Mutating a nanobody against translation initiation factor IF-2

The target is translation initiation factor IF-2 from Cyanophyceae, possibly a single domain of it: MTESDNQVPELIMVEGVIKRSQIGVGTWTLVGMGRTMEIFRAKPQEILQEGLRVRVTGRIRTDVMTAAMVGPVFEIESFQILK

The starting nanobody, numbered sequentially along its chain: EVQLVESGGGLVQAGDSLRLSCTASGRTSSIKVMAWFRQAPGKEREFVSVIKWSSGSTDYADSVRGRFSISADSAKNTVYLQMNSLKPEDTAVYYCAVLRVIVLGDLGLARYYQHWGQGTQVTVSS

Computed backbone of the complex, before any changes:
């Protein structure tokens, strides 16, 4: 690490399964690699399907609080549906 | 994008040592991880070793732990694989691979890597 890039959160890739938590008003989550993350603003809508396996790339939003409080809030920038 | 060139492969005898190099060029400032994989004929590509660019932390497949050592020269955008006590089972094409994103997961999974070199052949005869 030769310089600080604190302008935006680091880009992160995660594989996991889409699940709908019963906490709150039915929060969409990404579950994988030993963690559960809330999908920021329930987007993208294309992957909001219980049990869908995905590879997503995006950023953890530490500046966001949500009523569900299921885990870190993850803003998805791109996705690939896995079979 | 990023280009990767491996070198240092060759034909050696069991028990010999060999050092592979992989040099990255192009958009190298975003590199997060560099790794070595290998593929023997008729087998799937398998993880060998990985180094995290920022921390220097390393990991190895169990089959090479204690015999192989990965290191980096970040000024030259180059990673090295020192292979000692080579066995015929180490015969494979060795590939360098790069990640430009942080992965929350197993860095030994080839499907996560975005950029690959063309490979260098290592052949270990008995």
């Amino acid at each position: 690490m030769t310089e600080s890039d604190n302008q935006v959160p680091e880009l992160i890739m995660v594989e996991g399964v889409i699940k709908r938590s019963q906490i709150g008003v039915g929060t969409w989550t990404l579950v994988g690699m030993g963690r559960t993350m809330e999908i920021f603003r329930a987007k993208p809508q294309e992957i909001l399907q219980e049990g869908l396996r995905v590879r997503v790339t995006g950023r953890i939003r530490t500046d966001v609080m949500t009523a569900a409080m299921v885990g870190p809030v993850f803003e998805i920038e791109s996705f690939q549906i896995l079979k | 994008e990023v280009q990767l060139v491996e070198s240092g492969g060759g034909l050696v005898q069991a028990g010999d040592s060999l050092r592979l190099s992989c040099t990255a060029s192009g958009r190298t400032s975003s590199i997060k991880v560099m790794a070595w994989f290998r593929q023997a004929p008729g087998k799937e590509r398998e993880f060998v070793s990985v180094i995290k660019w920022s921390s220097g932390s390393t990991d190895y497949a169990d089959s090479v732990r204690g015999r192989f050592s990965i290191s980096a020269d970040s000024a030259k955008n180059t990673v090295y694989l020192q292979m000692n006590s080579l066995k015929p089972e180490d015969t494979a094409v060795y590939y360098c691979a790069v990640l430009r994103v942080i992965v929350l997961g197993d860095l030994g999974l080839a499907r996560y890597y975005q950029h690959w070199g063309q490979g260098t052949q290592v052949t270990v005869s008995s």

Every structure and binding outcome here is a computer prediction, not a measurement.

1. Q: The parent, meaning the best design so far, is the starting nanobody. Its Ser54 in CDR2 has no steady target contact. In CDR3, Gly105 grazes target Met33, while Tyr112 lies against target Met13 and Glu15 and hydrogen-bonds to the latter. What follows from Ser54 to Thr, Gly105 to Asp and Tyr112 to Arg? A: The predicted effect is negative, and the parent stays. No reliable bound structure emerges. Losing the tyrosine ring may matter, but the three mutations cannot be separated.

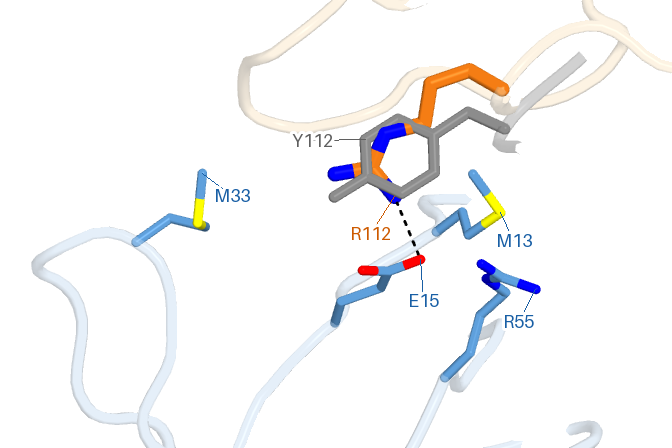
Tyr112 to Arg near target Met13, Glu15 and Arg55, with the old side chain gray, the new one orange and target residues blue. The close-ups each come from a single predicted structure, whose polar contacts are dashed; a bond that most other predictions lack is treated as absent in the text.

2. Q: In CDR3, Leu104 touches target Ile12 and Val14 and shares a backbone hydrogen bond with Met13. The binder's Arg111 forms a salt bridge with target Glu15, close to the like charge of target Arg55. How does a variant with Leu104 to Tyr and Arg111 to Gln fare? A: It is predicted to impair binding and is dropped. Its placement is uncertain. Glutamine removes the possible repulsion but also the salt bridge, and tyrosine may fit poorly where leucine sat.

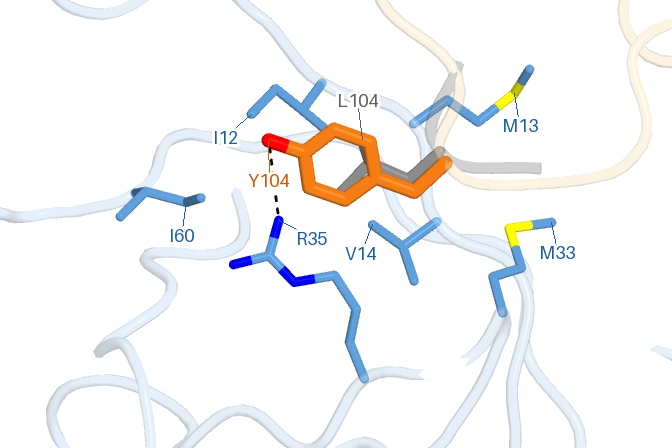
Leu104 to Tyr, with target Ile12, Met13, Val14 and Arg35.

3. Q: The binder's Val33, in CDR1, makes no lasting contact, and Leu104 rests on target Ile12 and Val14. What about Val33 to Thr with Leu104 to Ile? A: The predicted effect is positive, and this variant becomes the parent. Ile104 keeps those contacts and the backbone bond to target Met13, and adds target Arg35. Thr33 stays off the interface. Isoleucine branches next to the backbone and favors an extended chain, which may suit pairing with the target's strand, though neither mutation is tested alone.

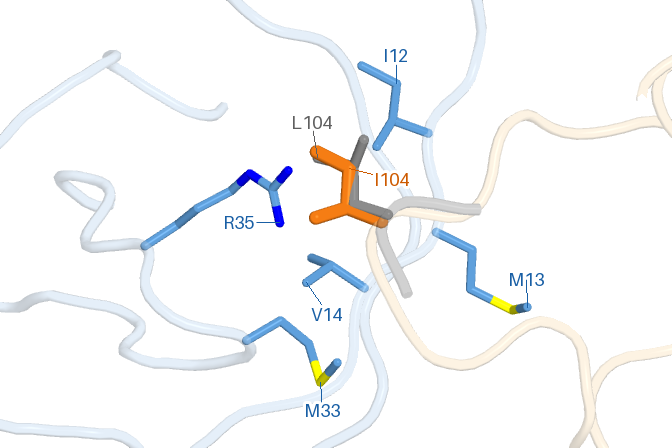
Leu104 to Ile, with target Ile12, Met13, Val14 and Arg35.

4. Q: Val101 in CDR3 contacts target Leu11 and Met13, and Gly105 only brushes target Met33. What happens with Val101 to Ile and Gly105 to Trp? A: The predicted effect is strongly negative, so the parent is kept. The model cannot place the binder with confidence. Both mutations add bulk to one loop, and this variant does not show whether one or both are responsible.

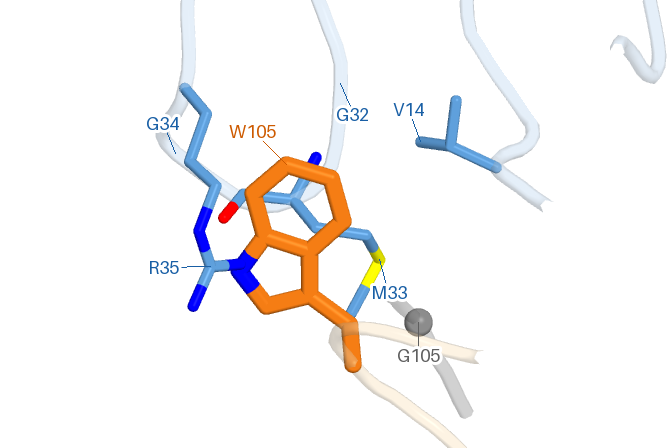
Gly105 to Trp, laid onto the parent's pose, near target Val14, Gly32, Met33 and Arg35.

5. Q: What does Gly105 to Trp do alone, replacing the residue that skims target Met33? A: It is predicted to impair binding severely and is set aside. There is again no dependable complex. Glycine allows backbone shapes that other residues resist, so the loop as it stands may be unable to present a large ring to the target.

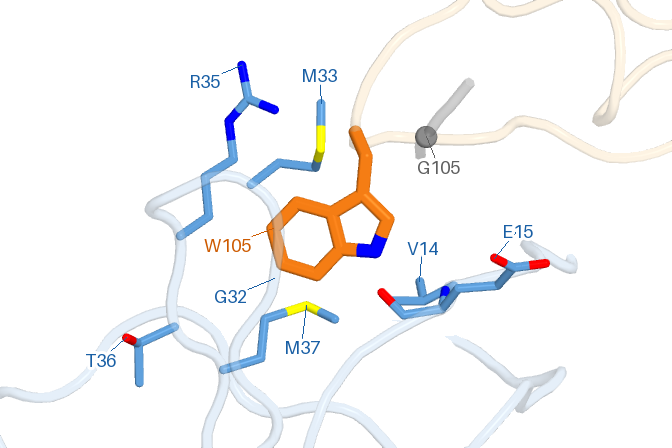
Gly105 to Trp, with target Val14, Gly32, Met33, Arg35 and Met37.

6. Q: Gly105 hardly reaches target Met33, whereas Tyr112 now lies against target Met13, Glu15 and Arg55, with its hydrogen bond to Glu15. How do Gly105 to Phe and Tyr112 to Asn work out? A: The predicted effect is large and negative, leaving the parent in place. The binding geometry is unresolved. Asparagine can hydrogen-bond but lacks tyrosine's reach and flat surface, and phenylalanine may also trouble this loop.

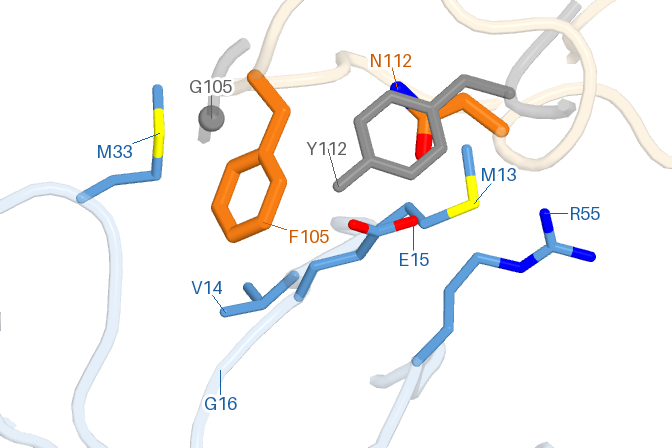
Tyr112 to Asn and Gly105 to Phe, with target Met13, Glu15, Met33 and Arg55.

7. Q: Tyr112 spans target Met13, Glu15 and Arg55. What is the effect of Tyr112 to Arg by itself? A: This mutation is predicted to impair binding greatly and is not kept. No trustworthy arrangement is found. Arginine could in principle pair with Glu15, but it brings another positive charge near target Arg55 and the binder's Arg111. The site probably prefers a neutral ring that combines nonpolar contact with a hydrogen bond.

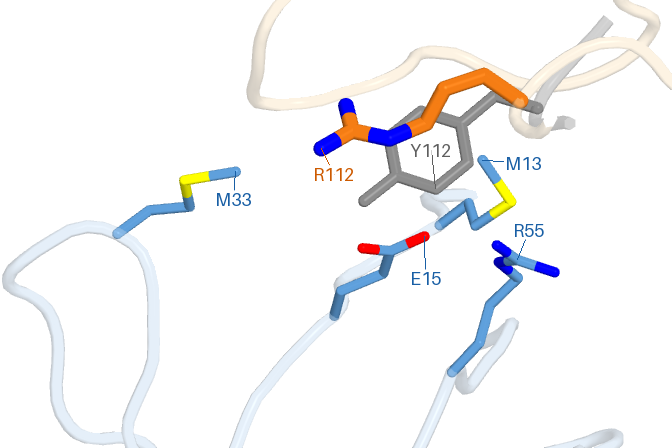
Tyr112 to Arg, with target Met13, Glu15 and Arg55.

8. Q: Ile102 in CDR3 touches target Glu10 and Ile12, and its backbone hydrogen-bonds to those of Leu11 and Met13. Tyr112 covers target Met13, Glu15 and Arg55. What comes of Ile102 to Leu with Tyr112 to Ser? A: The parent stays, because the predicted effect is strongly negative. The variant has no well-defined position on the target. Serine gives up the ring's contacts, which might be explanation enough, so leucine cannot be judged separately.

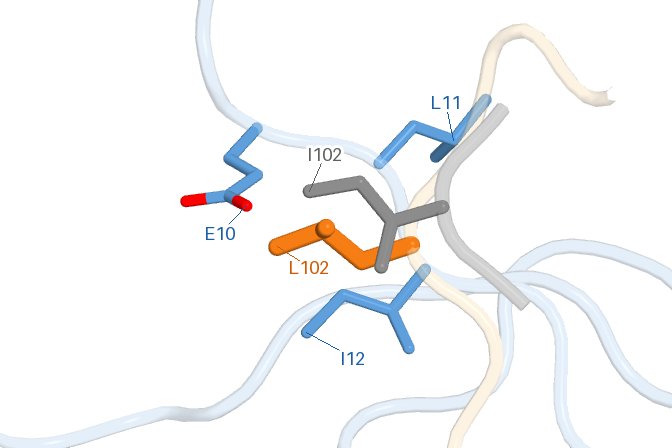
Ile102 to Leu, with target Glu10, Leu11 and Ile12.

9. Q: Val103 in CDR3 leans on target Met13. Ile104 bonds to that residue's backbone and touches target Ile12, Val14 and Arg35. What do Val103 to Ile and Ile104 to Met bring? A: They are predicted to impair binding sharply and are discarded. The model settles on no convincing complex. Both new residues are hydrophobic, so shape probably matters: methionine is flexible and unbranched, and isoleucine needs more room than valine.

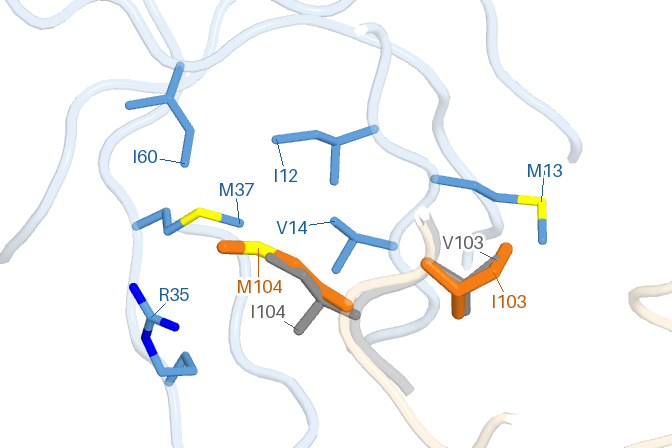
Ile104 to Met and Val103 to Ile, with target Ile12, Met13, Val14 and Arg35.

10. Q: Val101 sits against target Leu11 and Met13, Gly105 grazes target Met33, and Gln114 in CDR3 has no steady partner on the target. How does the combination of Val101 to Ile, Gly105 to Trp and Gln114 to Asn fare? A: The predicted effect is strongly negative, and the parent is unchanged. The bound structure remains uncertain. The result resembles variant 4, so shortening residue 114 does not rescue that pair.

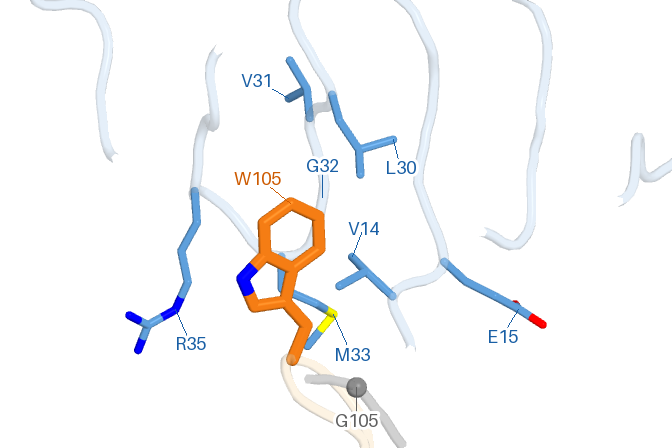
Gly105 to Trp, with target Val14, Leu30, Val31, Gly32 and Met33.

11. Q: Ile102 lies against target Glu10 and Ile12 while its backbone pairs with Leu11 and Met13. What does Ile102 to Asp do? A: It is predicted to impair binding heavily and is left behind. No credible docking results. Aspartate probably suffers from placing a negative charge beside Glu10 and removing nonpolar surface from Ile12. It is also a poor former of strands.

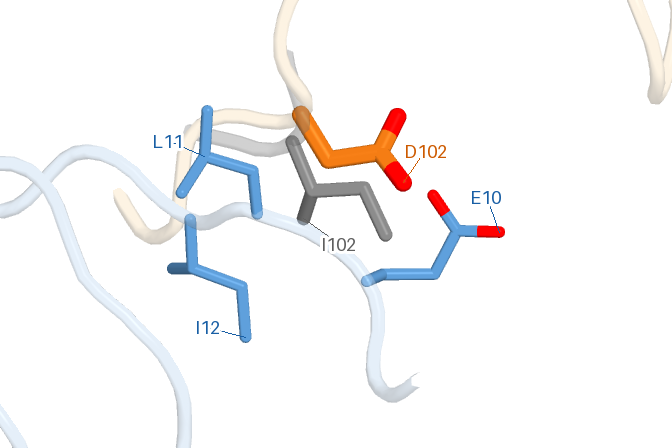
Ile102 to Asp, with target Glu10, Leu11 and Ile12.

12. Q: Gly105 brushes target Met33, and neither Leu109 nor Gln114, both in CDR3, holds a target contact. What follows from Gly105 to Trp, Leu109 to Pro and Gln114 to Asn? A: The variant is predicted to improve binding and becomes the parent. Trp105 spreads over target Val14, Leu30, Val31, Gly32, Met33, Arg35 and Met37, a largely nonpolar patch suited to a broad ring. Pro109 and Asn114 stay off the target, while Val103 loses target Met13 and Ile104 loses target Arg35. Every earlier tryptophan variant lacks Pro109, so proline, which restricts the backbone, may shape the loop to present the ring. That is an inference, since proline is never tested alone.

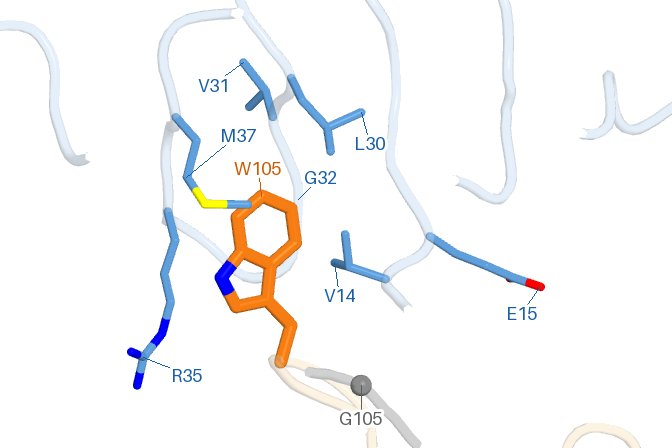
Gly105 to Trp, with target Val14, Leu30, Val31, Gly32, Arg35 and Met37.

13. Q: Ile104 now touches target Ile12, Val14 and Met37 and bonds to the Met13 backbone, while Trp105 covers the neighboring patch. What happens with Ile104 to Leu and Trp105 to Gly, both starting residues? A: The predicted effect is large and negative, so the parent stands. Gly105 only skims target Met33, and Leu104 touches target Ile12 and Arg35 without the backbone bond. Val103 gains target Met13 and Met33, and Arg111 replaces Tyr112 against target Arg55. These shifts apparently cannot make up for the lost ring and the looser strand pairing.

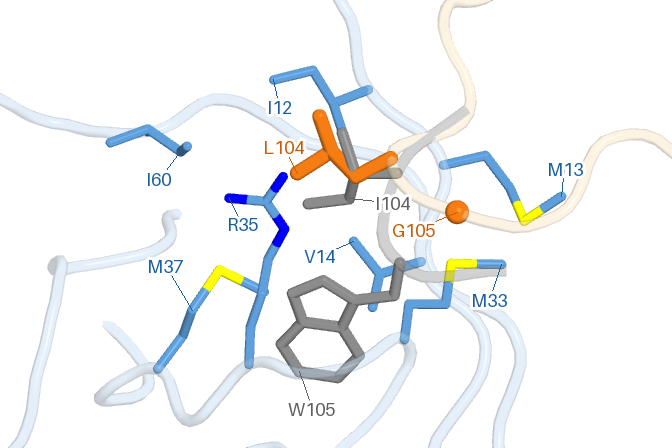
Trp105 to Gly and Ile104 to Leu, with target Ile12, Val14, Met33, Arg35 and Met37.

14. Q: Val101 contacts target Leu11 and Met13, Ile104 lies along the same strand, and Trp105 fills the patch around target Val14 and Met37. What if Val101 to Ile accompanies Ile104 to Leu and Trp105 to Gly? A: The set is predicted to impair binding, though less than variant 13, and is not adopted. Ile101 reaches target Ile12 and Thr57 as well as Leu11 and Met13. Leu104 keeps the backbone bond and touches target Ile12, Val14 and Arg35. Val103 regains target Met13, and Tyr112 loses target Arg55. Ile101 seems to soften the loss, but Gly105 still leaves the patch mostly bare.

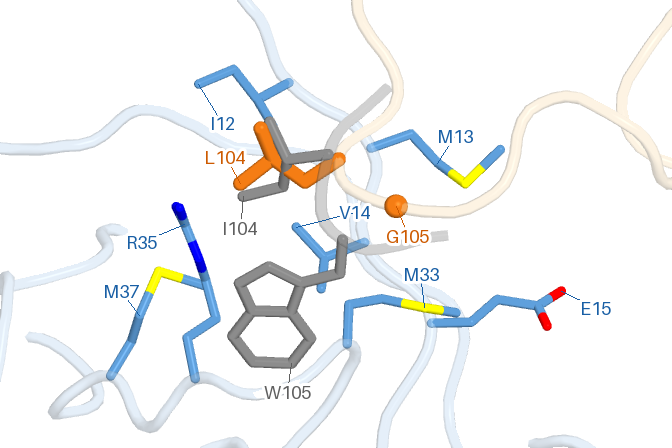
Trp105 to Gly and Ile104 to Leu, with target Ile12, Met13, Val14, Met33 and Arg35.

15. Q: Trp105 contacts target Val14, Leu30 through Met33, Arg35 and Met37, and Arg111 pairs with target Glu15 near Arg55. How do Trp105 to Met and Arg111 to Tyr fare? A: Their predicted effect is strongly negative, and neither is retained. The binder's position becomes doubtful. Methionine is nonpolar but narrower than tryptophan, and tyrosine cannot form a salt bridge. Either loss could contribute.

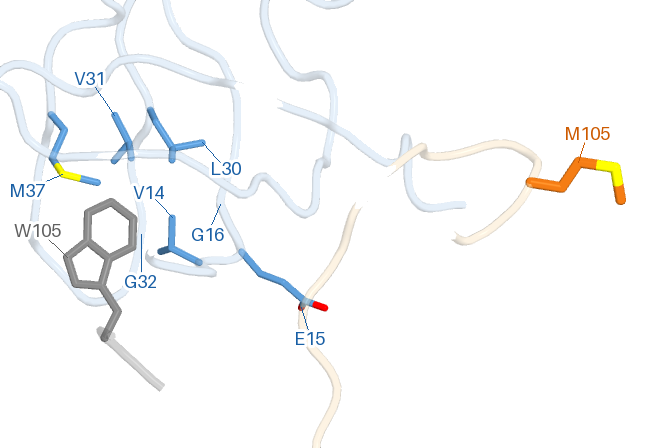
Trp105 to Met, laid onto the parent's pose, with target Val14, Leu30, Val31, Gly32 and Met37.

16. Q: Val101 touches target Leu11 and Met13, Ile102 touches target Glu10, and Ile104 touches target Ile12, Val14 and Met37. Both isoleucines also bond to the target's backbone. What about Val101 to Phe, Ile102 to Leu and Ile104 to Ala? A: The variant is predicted to impair binding severely and is dropped. It yields no reliable complex. Three residues that branch next to the backbone go at once, which may unsettle the strand, while phenylalanine may crowd its site and alanine leave a gap.

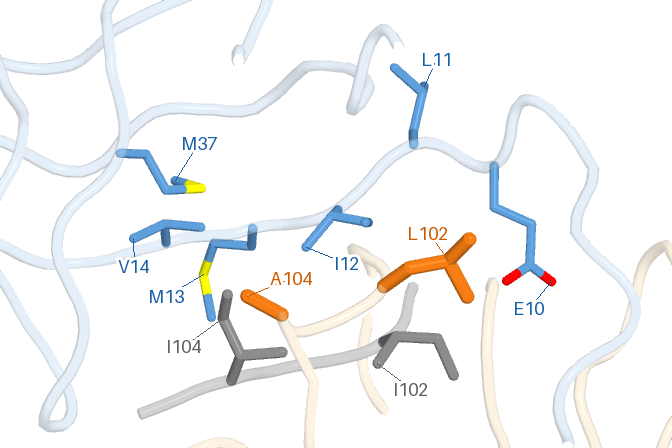
Ile104 to Ala and Ile102 to Leu, with target Glu10, Ile12, Val14 and Met37.

17. Q: Asp106 in CDR3 makes glancing contact with target Met33, and Arg111 bridges to target Glu15 beside Arg55. What results from Asp106 to Leu and Arg111 to Ser? A: A large negative effect is predicted, and the parent remains. The model gives no firm placement. Every replacement of Arg111 has fared poorly, suggesting that its salt bridge outweighs the nearby like charge, although each comes with another mutation.

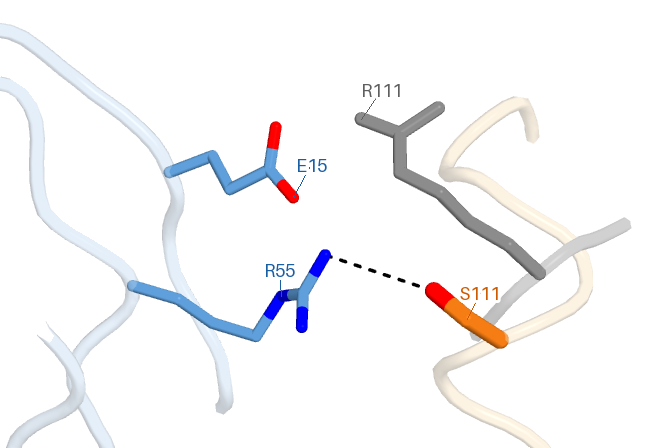
Arg111 to Ser, with target Glu15 and Arg55.

18. Q: The binder's Lys32 in CDR1 forms a salt bridge with target Glu10, and in this parent Ser54 hydrogen-bonds to the same glutamate. What do Lys32 to Ser and Ser54 to Asn do? A: They are predicted to impair binding greatly and are not carried forward. No bound arrangement is well supported. Losing the charge pair is a plausible cause, but both partners of Glu10 change together.

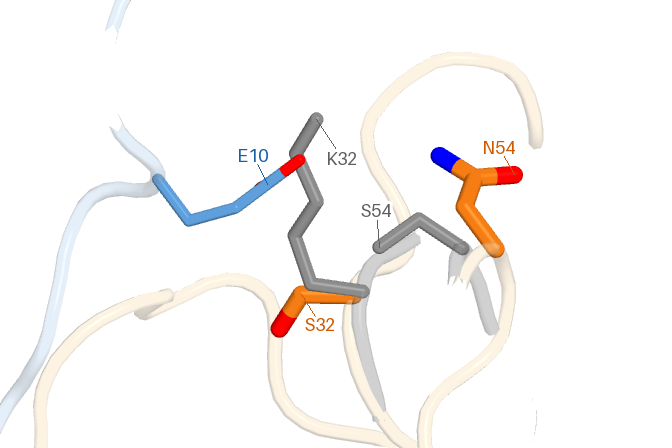
Lys32 to Ser and Ser54 to Asn, laid onto the parent's pose, with target Glu10.

19. Q: Val101 rests on target Leu11 and Met13. What does Val101 to Ile do on its own? A: The predicted effect is positive, and the mutation is kept. Ile101 touches the same residues, Val103 returns to target Met13, and Ile102 loses its backbone bond with target Leu11. The contacts do not clearly explain the gain, but the extra carbon may fill the site better while preserving the branching. Its poor showing in variants 4 and 10 probably reflects the accompanying tryptophan without Pro109.

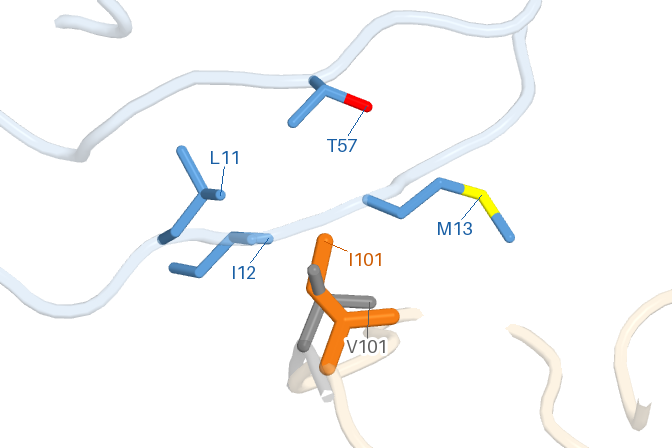
Val101 to Ile, with target Leu11, Ile12, Met13 and Thr57.

Variant 19 is the best design overall and is predicted to bind far better than the start, with a confidently modelled interface. It carries Val33 to Thr, Val101 to Ile, Leu104 to Ile, Gly105 to Trp, Leu109 to Pro and Gln114 to Asn.

Its sequence is: EVQLVESGGGLVQAGDSLRLSCTASGRTSSIKTMAWFRQAPGKEREFVSVIKWSSGSTDYADSVRGRFSISADSAKNTVYLQMNSLKPEDTAVYYCAVLRIIVIWDLGPARYYNHWGQGTQVTVSS

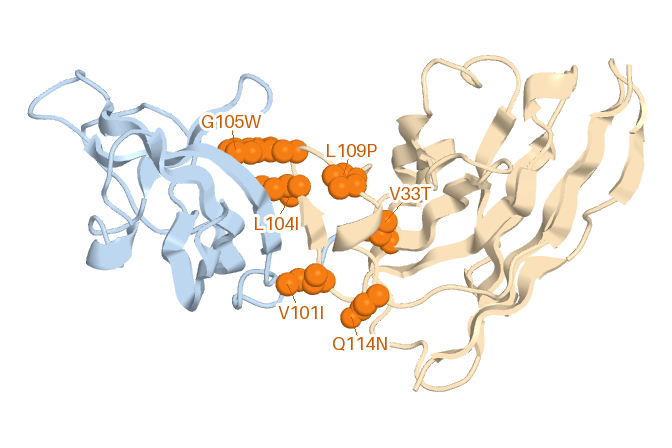
The whole final complex, with the target pale blue, the binder pale orange and side chains that differ from the start as orange spheres.

The predictions favor a CDR3 that runs along target Leu11 to Val14, with the backbones of binder positions 102 and 104 bonded to target Met13. Branched hydrophobic side chains suit this stretch: isoleucine at 101, 102 and 104, and valine at 103. Tryptophan at 105 covers the patch formed by target Val14, Leu30 through Met33, Arg35 and Met37, but is favored only in designs that also have Pro109 and Asn114, neither of which contacts the target.

Around this core, the predictions favor the binder's Lys32 opposite target Glu10, Arg111 opposite target Glu15, and Tyr112 lying across target Met13, Glu15 and Arg55. The clearest things to avoid are aspartate at 102, arginine at 112, and tryptophan at 105 without the accompanying loop changes. Variants that remove either salt bridge or shrink Trp105 are also disfavored, though that evidence comes from combined mutations.